# An antibody Fv against a phage gp6-like head-tail connector protein

A lone histidine stood out among the leucines, alanines and acidic residues of a mostly helical site on the phage gp6-like head-tail connector protein from Pseudomonadota. Every structure and outcome here came from computational prediction, with nothing measured in a laboratory.

Target sequence: MRLTEETVVPVASLPLDALKEHLRLGSGFALAADQDALLESHLRAAIAAIEGRVAKALVRRRFLLEMEVWRDADAQALPLAPVTSLVSVELVSPAGVASAVNPARYRLIQDQHRPRVAGTGAALPEPATGGGIRLLFEAGFSATWAGVPADLQQAVMLLAAEYYEFRHDPGTRGAGLPGAVESLIGRWRLIRVLGGGRR

Starting Fv: VH: QVQLVQSGAEVRKPGASVKVSCKASGDSFGATFASWVRQAPGQGLEWMGGIFLFFGLTNYAQAFQGRVTITANESTSTAYMELSSLRSEDTAIYYCARNLRFDLYLAYWGAGTLVTVSS VL: DIQMTQSPSTLSASIGDRVTITCRASEGIDDELAWYQQKPGKAPKLLIYKVDKLRSGAPSRFSGSGSGTDFTLTISSLQPDDFATYYCQQPDIYSSTFGGGTKLEIK

Numbering ran sequentially along each chain. Binder residues are marked VH or VL, and unmarked residues belong to the target.

At the outset, VH Phe52, Phe54 and Phe55 in CDR-H2 lay against His22, Gln154, Met157, Leu158 and Leu184. CDR-H3 reached Glu162, Phe166 and Pro178 to Ala180, while CDR-L3 met Asp151, Ser183 and Leu184. Each candidate was built from the current lead and compared with it.

## VH p.Ala31Gly, p.Leu57Ser and p.Asp103Glu

These replacements were predicted to be helpful and formed a new lead. In CDR-H2, VH Ser57 hydrogen-bonded to Gln154, a polar partner the leucine had only grazed. In CDR-H3, the longer VH Glu103 kept the bond to the Gly179 backbone and also reached Pro178. VH Gly31 in CDR-H1 brushed His22 and Leu158. The pose shifted, taking VH Phe29 off Glu165, and no single change could be credited.

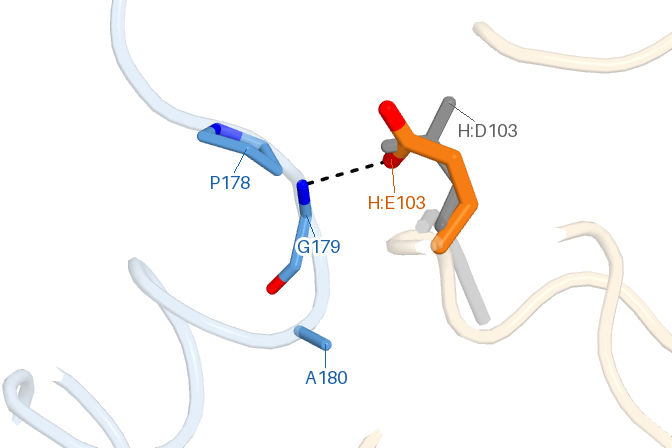
VH p.Asp103Glu beside Pro178, Gly179 and Ala180, with the old side chain gray, the new one orange and the target blue. Each close-up shows one of several predicted models, with close polar atoms joined by dashes; the description keeps to bonds found in a majority of the models.

## VH p.Gly30Ile and VL p.Tyr94Phe

Predicted affinity rose, and this pair was carried forward. VH Ile30 pressed against Leu23 and Glu165, adding a hydrophobic side chain where glycine had none. VL Phe94 settled on Leu184, which the tyrosine had by then only skimmed. The pose moved again, bringing VH Phe29 and VH Glu74 to Arg24 but breaking the VH Ser57 bond.

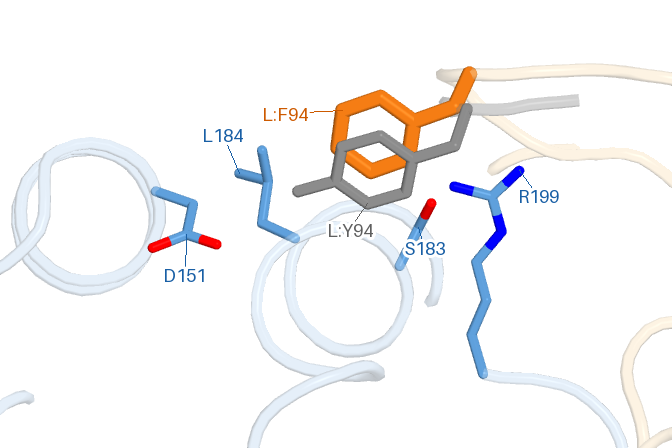
VL p.Tyr94Phe near Asp151, Ser183 and Leu184.

## VH p.Ile30Leu, VH p.Phe52Tyr and VL p.Glu27Asp

This candidate was predicted to be harmless, leaving the lead unchanged. VH Leu30 lost the isoleucine's contacts. VH Tyr52 traded packing on Leu158 and Leu184 for contact with Gln154 and a hydrogen bond to His22, while VL position 27 stayed peripheral. Gains and losses in the shifted pose may have balanced.

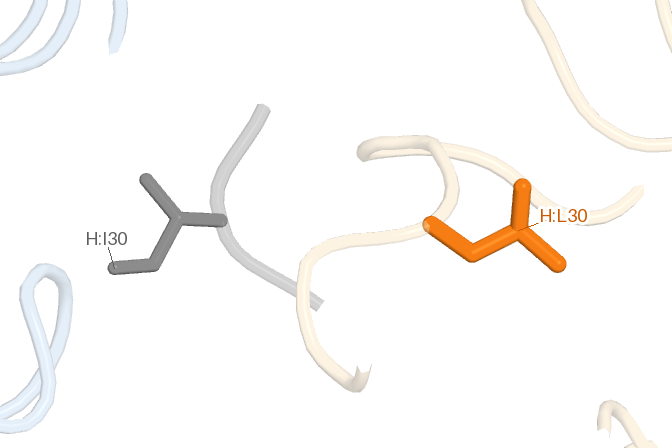
VH p.Ile30Leu, with the old binder laid onto the new pose and no target residue close enough to draw.

## VH p.Thr32Val and VL p.Ile93Val

The two valines gave higher predicted affinity and joined the lead. VH position 32 had no lasting target contact before or after. The smaller VL Val93 gave up Ala180 but kept its backbone bond to Ser183 and its packing on Ser183 and Leu184. VH Ser57 regained Gln154, though the contacts did not clearly explain the improvement.

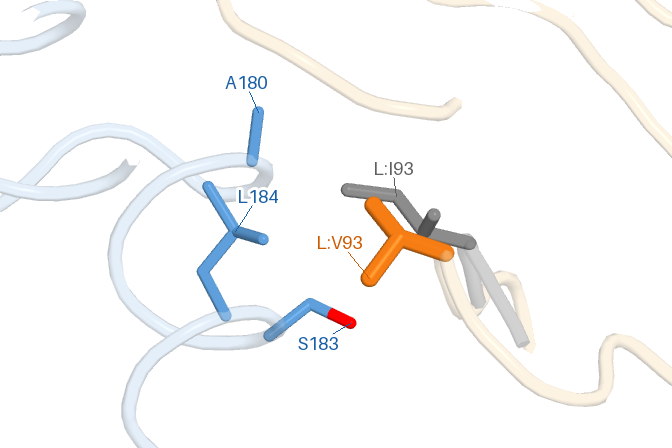
VL p.Ile93Val beside Ala180, Ser183 and Leu184.

## VH p.Gly31Phe and p.Phe54Asn

Predicted affinity fell sharply, and the candidate was discarded. VH Phe54 had nestled among His22, Leu23, Met157, Leu158 and Ala161, its backbone bonded to His22. The small, polar asparagine merely grazed His22. VH Phe31 took up part of this largely hydrophobic patch, but apparently could not substitute for the original ring.

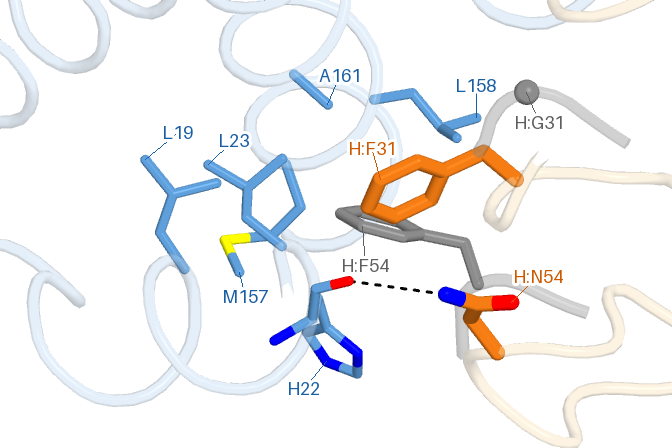
VH p.Phe54Asn and p.Gly31Phe among His22, Leu23, Met157, Leu158 and Ala161.

## VH p.Gly31Arg and p.Phe55Gly

These replacements were predicted to be very harmful and were dropped. VH Phe55 had covered His22, Gln154, Met157 and Leu158, whereas neither new residue held a steady contact. Neighboring VH Phe54 and VH Ser57 also lost hydrogen bonds. Removing the ring probably uncovered greasy surface, although the arginine may have shared the blame.

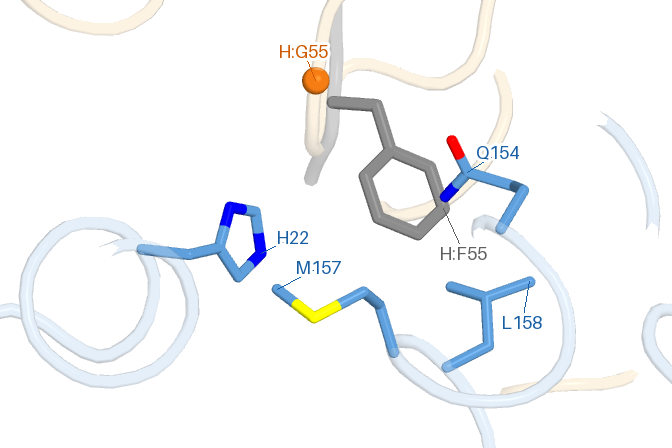
VH p.Phe55Gly beside His22, Gln154, Met157 and Leu158.

## VH p.Phe29Arg and VL p.Asp30Glu

Much lower predicted affinity ruled out this pair. In CDR-L1, VL Glu30 kept the aspartate's salt bridge to Arg189 and added one to Arg53. However, VH Arg29 lost the ring's contact with Arg24, possibly through like-charge repulsion. VH Ile30 and VH Phe54 slipped off Leu23, and the latter lost its His22 bond.

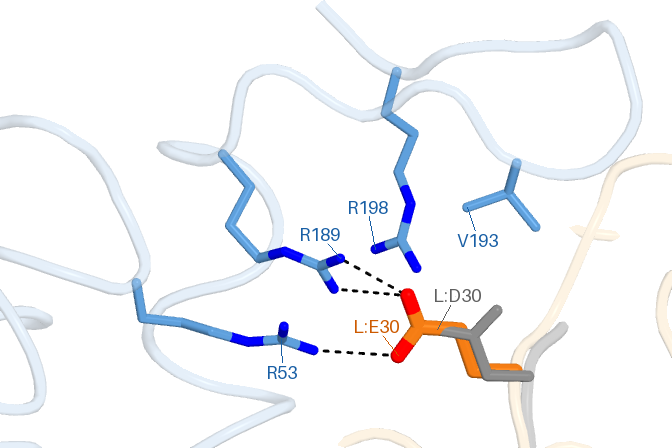
VL p.Asp30Glu near Arg53 and Arg189.

## VH p.Phe29Leu and p.Ile30Val

Predicted affinity scarcely moved, so the lead stood. VH Leu29 no longer touched Arg24, and VH Val30 held Leu23 but not Glu165. The Arg24 contact thus seemed dispensable, and its loss alone was unlikely to explain the previous result.

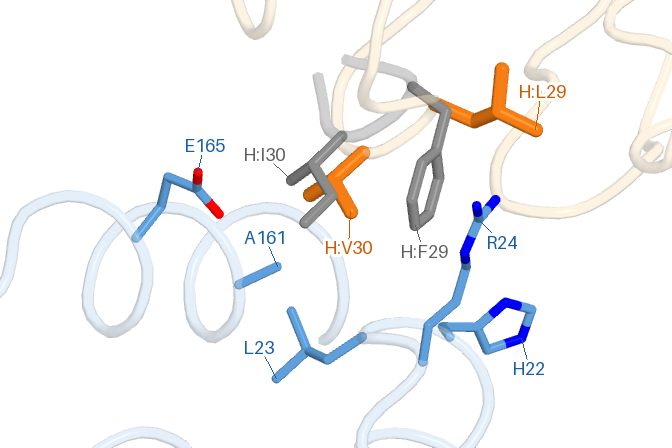
VH p.Ile30Val and p.Phe29Leu near Leu23, Arg24 and Glu165.

## VH p.Ile30Val and VL p.Lys53Asn

This combination was predicted to be harmless and was not adopted. VH Val30, branched like isoleucine, preserved contact with both Leu23 and Glu165. VL position 53 in CDR-L2 engaged the target with neither side chain.

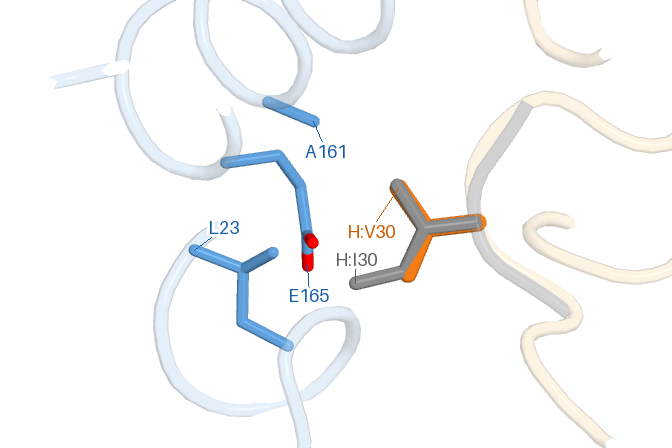
VH p.Ile30Val beside Leu23, Ala161 and Glu165.

## VH p.Phe54His and p.Phe55Leu

Replacing both rings lowered predicted affinity, and the lead was retained. VH His54 bonded to the His22 backbone and touched Arg24, but abandoned Leu23, Met157, Leu158 and Ala161. VH Leu55 kept only His22 and Gln154. A polar ring and a smaller aliphatic group seemed to cover the hydrophobic patch less well.

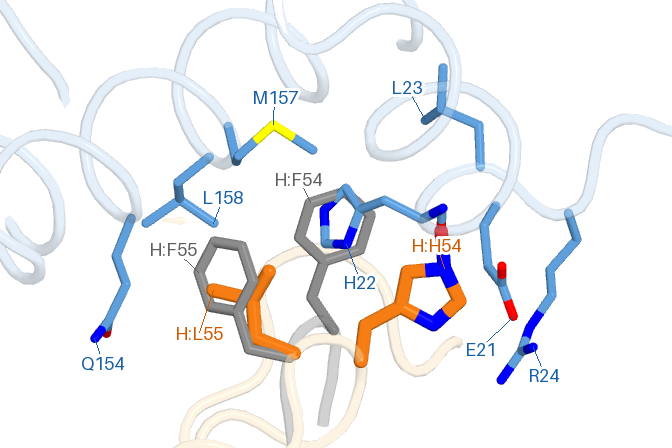
VH p.Phe54His and p.Phe55Leu near His22, Arg24, Gln154, Met157 and Leu158.

## VH p.Leu53Pro and p.Thr58Ala

These CDR-H2 replacements were predicted to be helpful and became part of the lead. Neither new residue held the target, and of the old ones only the leucine had brushed Arg24. VH Phe52 regained Leu158 and VH Leu104 gained Ser183, while VH Ile30 left Leu23. The benefit was presumably indirect, perhaps from proline stiffening the loop.

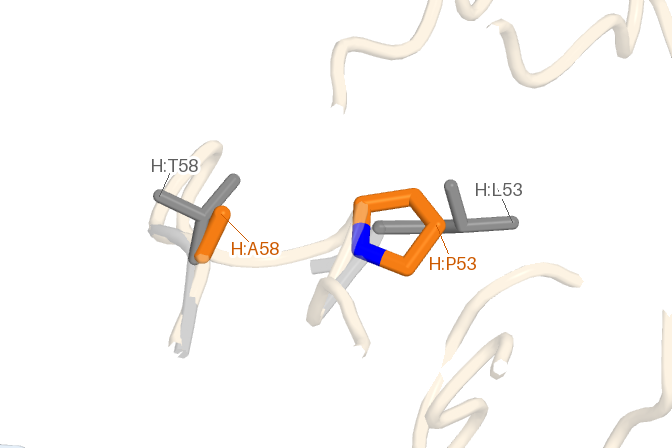
VH p.Leu53Pro and p.Thr58Ala, with no target residue close enough to draw.

## VH p.Phe54Asp, VH p.Arg101Leu and VL p.Asp92Leu

The trio was predicted to be harmful and was set aside. VH Asp54 still bonded to His22 but lost Leu23 and Ala161, both poor partners for a charge. VH Leu101 forfeited the arginine's salt bridge to Glu165, and VL Leu92 lost the hydrogen bond to Ser183. Any of these losses could have mattered.

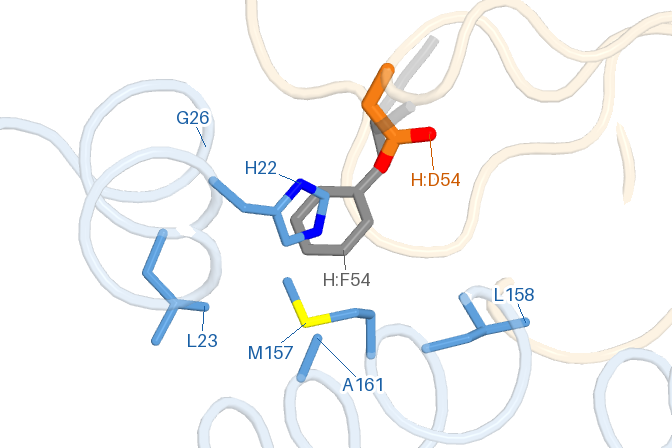
VH p.Phe54Asp among His22, Leu23, Met157, Leu158 and Ala161.

## VH p.Phe55Tyr and VL p.Val93Ile

Predicted affinity was lower, so neither change was kept. VH Tyr55 touched His22 and Met157 and bonded to the Leu158 backbone, but stopped packing against Gln154 and Leu158. VH Phe54 also lost Ala161. VL Ile93 matched the valine's contacts. The hydroxyl may have displaced the rings, though restoring isoleucine could also have contributed.

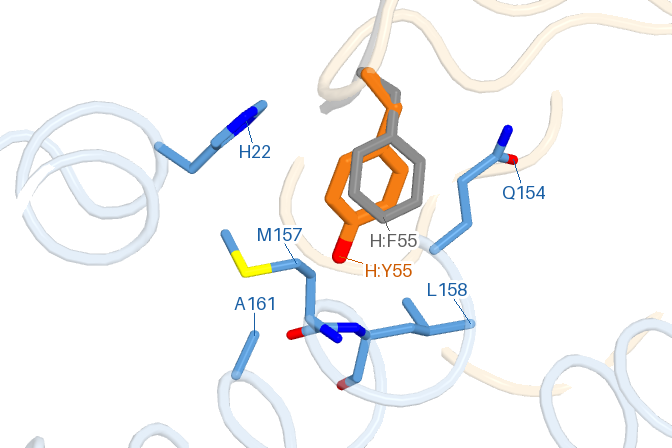
VH p.Phe55Tyr near His22, Gln154, Met157, Leu158 and Ala161.

## VH p.Glu103Tyr and p.Leu104Tyr

The paired tyrosines were predicted to be severely harmful and were rejected. VH Glu103 had bonded to the Gly179 backbone, and VH Leu104 had rested on Gly179, Ala180 and Ser183. The candidate could not be placed reliably, so its contacts were unknown. Bulky rings may not have fitted so close to the target's backbone.

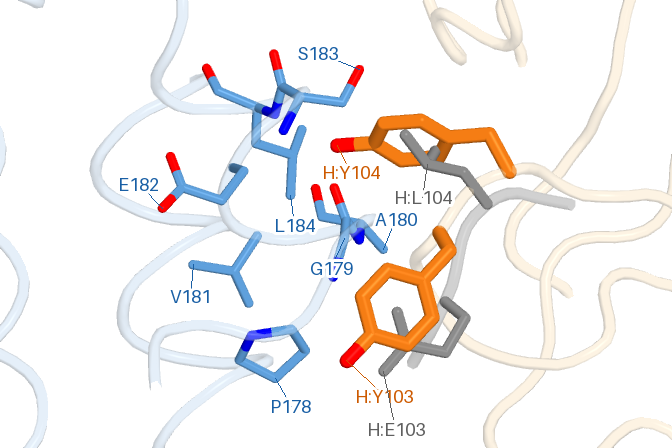
VH p.Leu104Tyr and p.Glu103Tyr laid onto the earlier design's pose, beside Pro178 through Leu184.

## VH p.Ile30Gly and VL p.Phe94Tyr

Restoring these starting residues cut predicted affinity steeply, and the lead remained. VH Gly30 lost the isoleucine's contact with Gly26, and VH Phe54 lost Ala161 and its His22 bond. VL Tyr94 stayed on Leu184 and added hydrogen bonds to Asp151 and the Leu184 backbone, apparently without compensating. The result supported the earlier pair without separating their contributions.

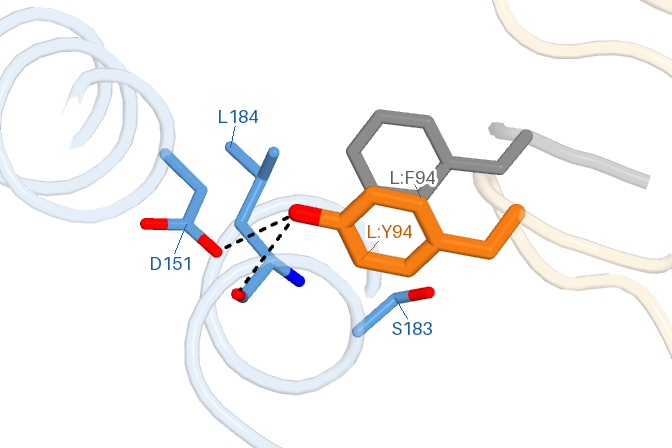
VL p.Phe94Tyr beside Asp151, Ser183 and Leu184.

## The resulting design

The best design was the lead that emerged with VH p.Leu53Pro and p.Thr58Ala. It also carried VH p.Gly30Ile, p.Ala31Gly, p.Thr32Val, p.Leu57Ser and p.Asp103Glu, plus VL p.Ile93Val and p.Tyr94Phe. Its predicted affinity far exceeded that of the starting Fv, and its interface was modelled with confidence.

Final Fv: VH: QVQLVQSGAEVRKPGASVKVSCKASGDSFIGVFASWVRQAPGQGLEWMGGIFPFFGSANYAQAFQGRVTITANESTSTAYMELSSLRSEDTAIYYCARNLRFELYLAYWGAGTLVTVSS VL: DIQMTQSPSTLSASIGDRVTITCRASEGIDDELAWYQQKPGKAPKLLIYKVDKLRSGAPSRFSGSGSGTDFTLTISSLQPDDFATYYCQQPDVFSSTFGGGTKLEIK

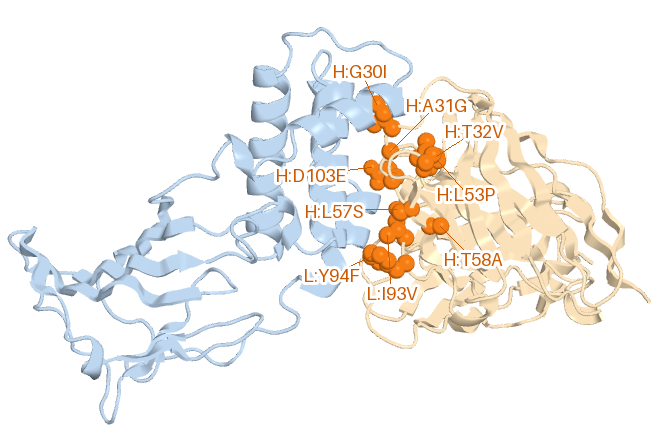
The final complex, with the target pale blue, the binder pale orange and side chains differing from the start as orange spheres.

## What the predictions favored

The predictions favored phenylalanines at VH 54 and 55 over the patch around His22, Leu23, Met157, Leu158 and Ala161. VH Phe52 and VL Phe94 covered Leu184, with VL Val93 alongside, and VH 30 suited isoleucine, valine or leucine. VH Phe102, never varied, lay across Leu158 to Phe166 and Pro178, and bonded backbone to backbone with Gly179 and Ala180.

Polar side chains in the best design had specific partners: VH Ser57 with Gln154, VH Arg101 with Glu165, VH Glu103 with Gly179, VL Asp92 with Ser183 and VL Asp30 with Arg189.

With the caveat that replacements were always tested in groups, the predictions argued against smaller or more polar residues at VH 54 and 55, arginine at VH 29, paired tyrosines at VH 103 and 104, and VH Gly30 combined with VL Tyr94. Extra hydrogen bonds or salt bridges did not rescue candidates whose hydrophobic packing had weakened.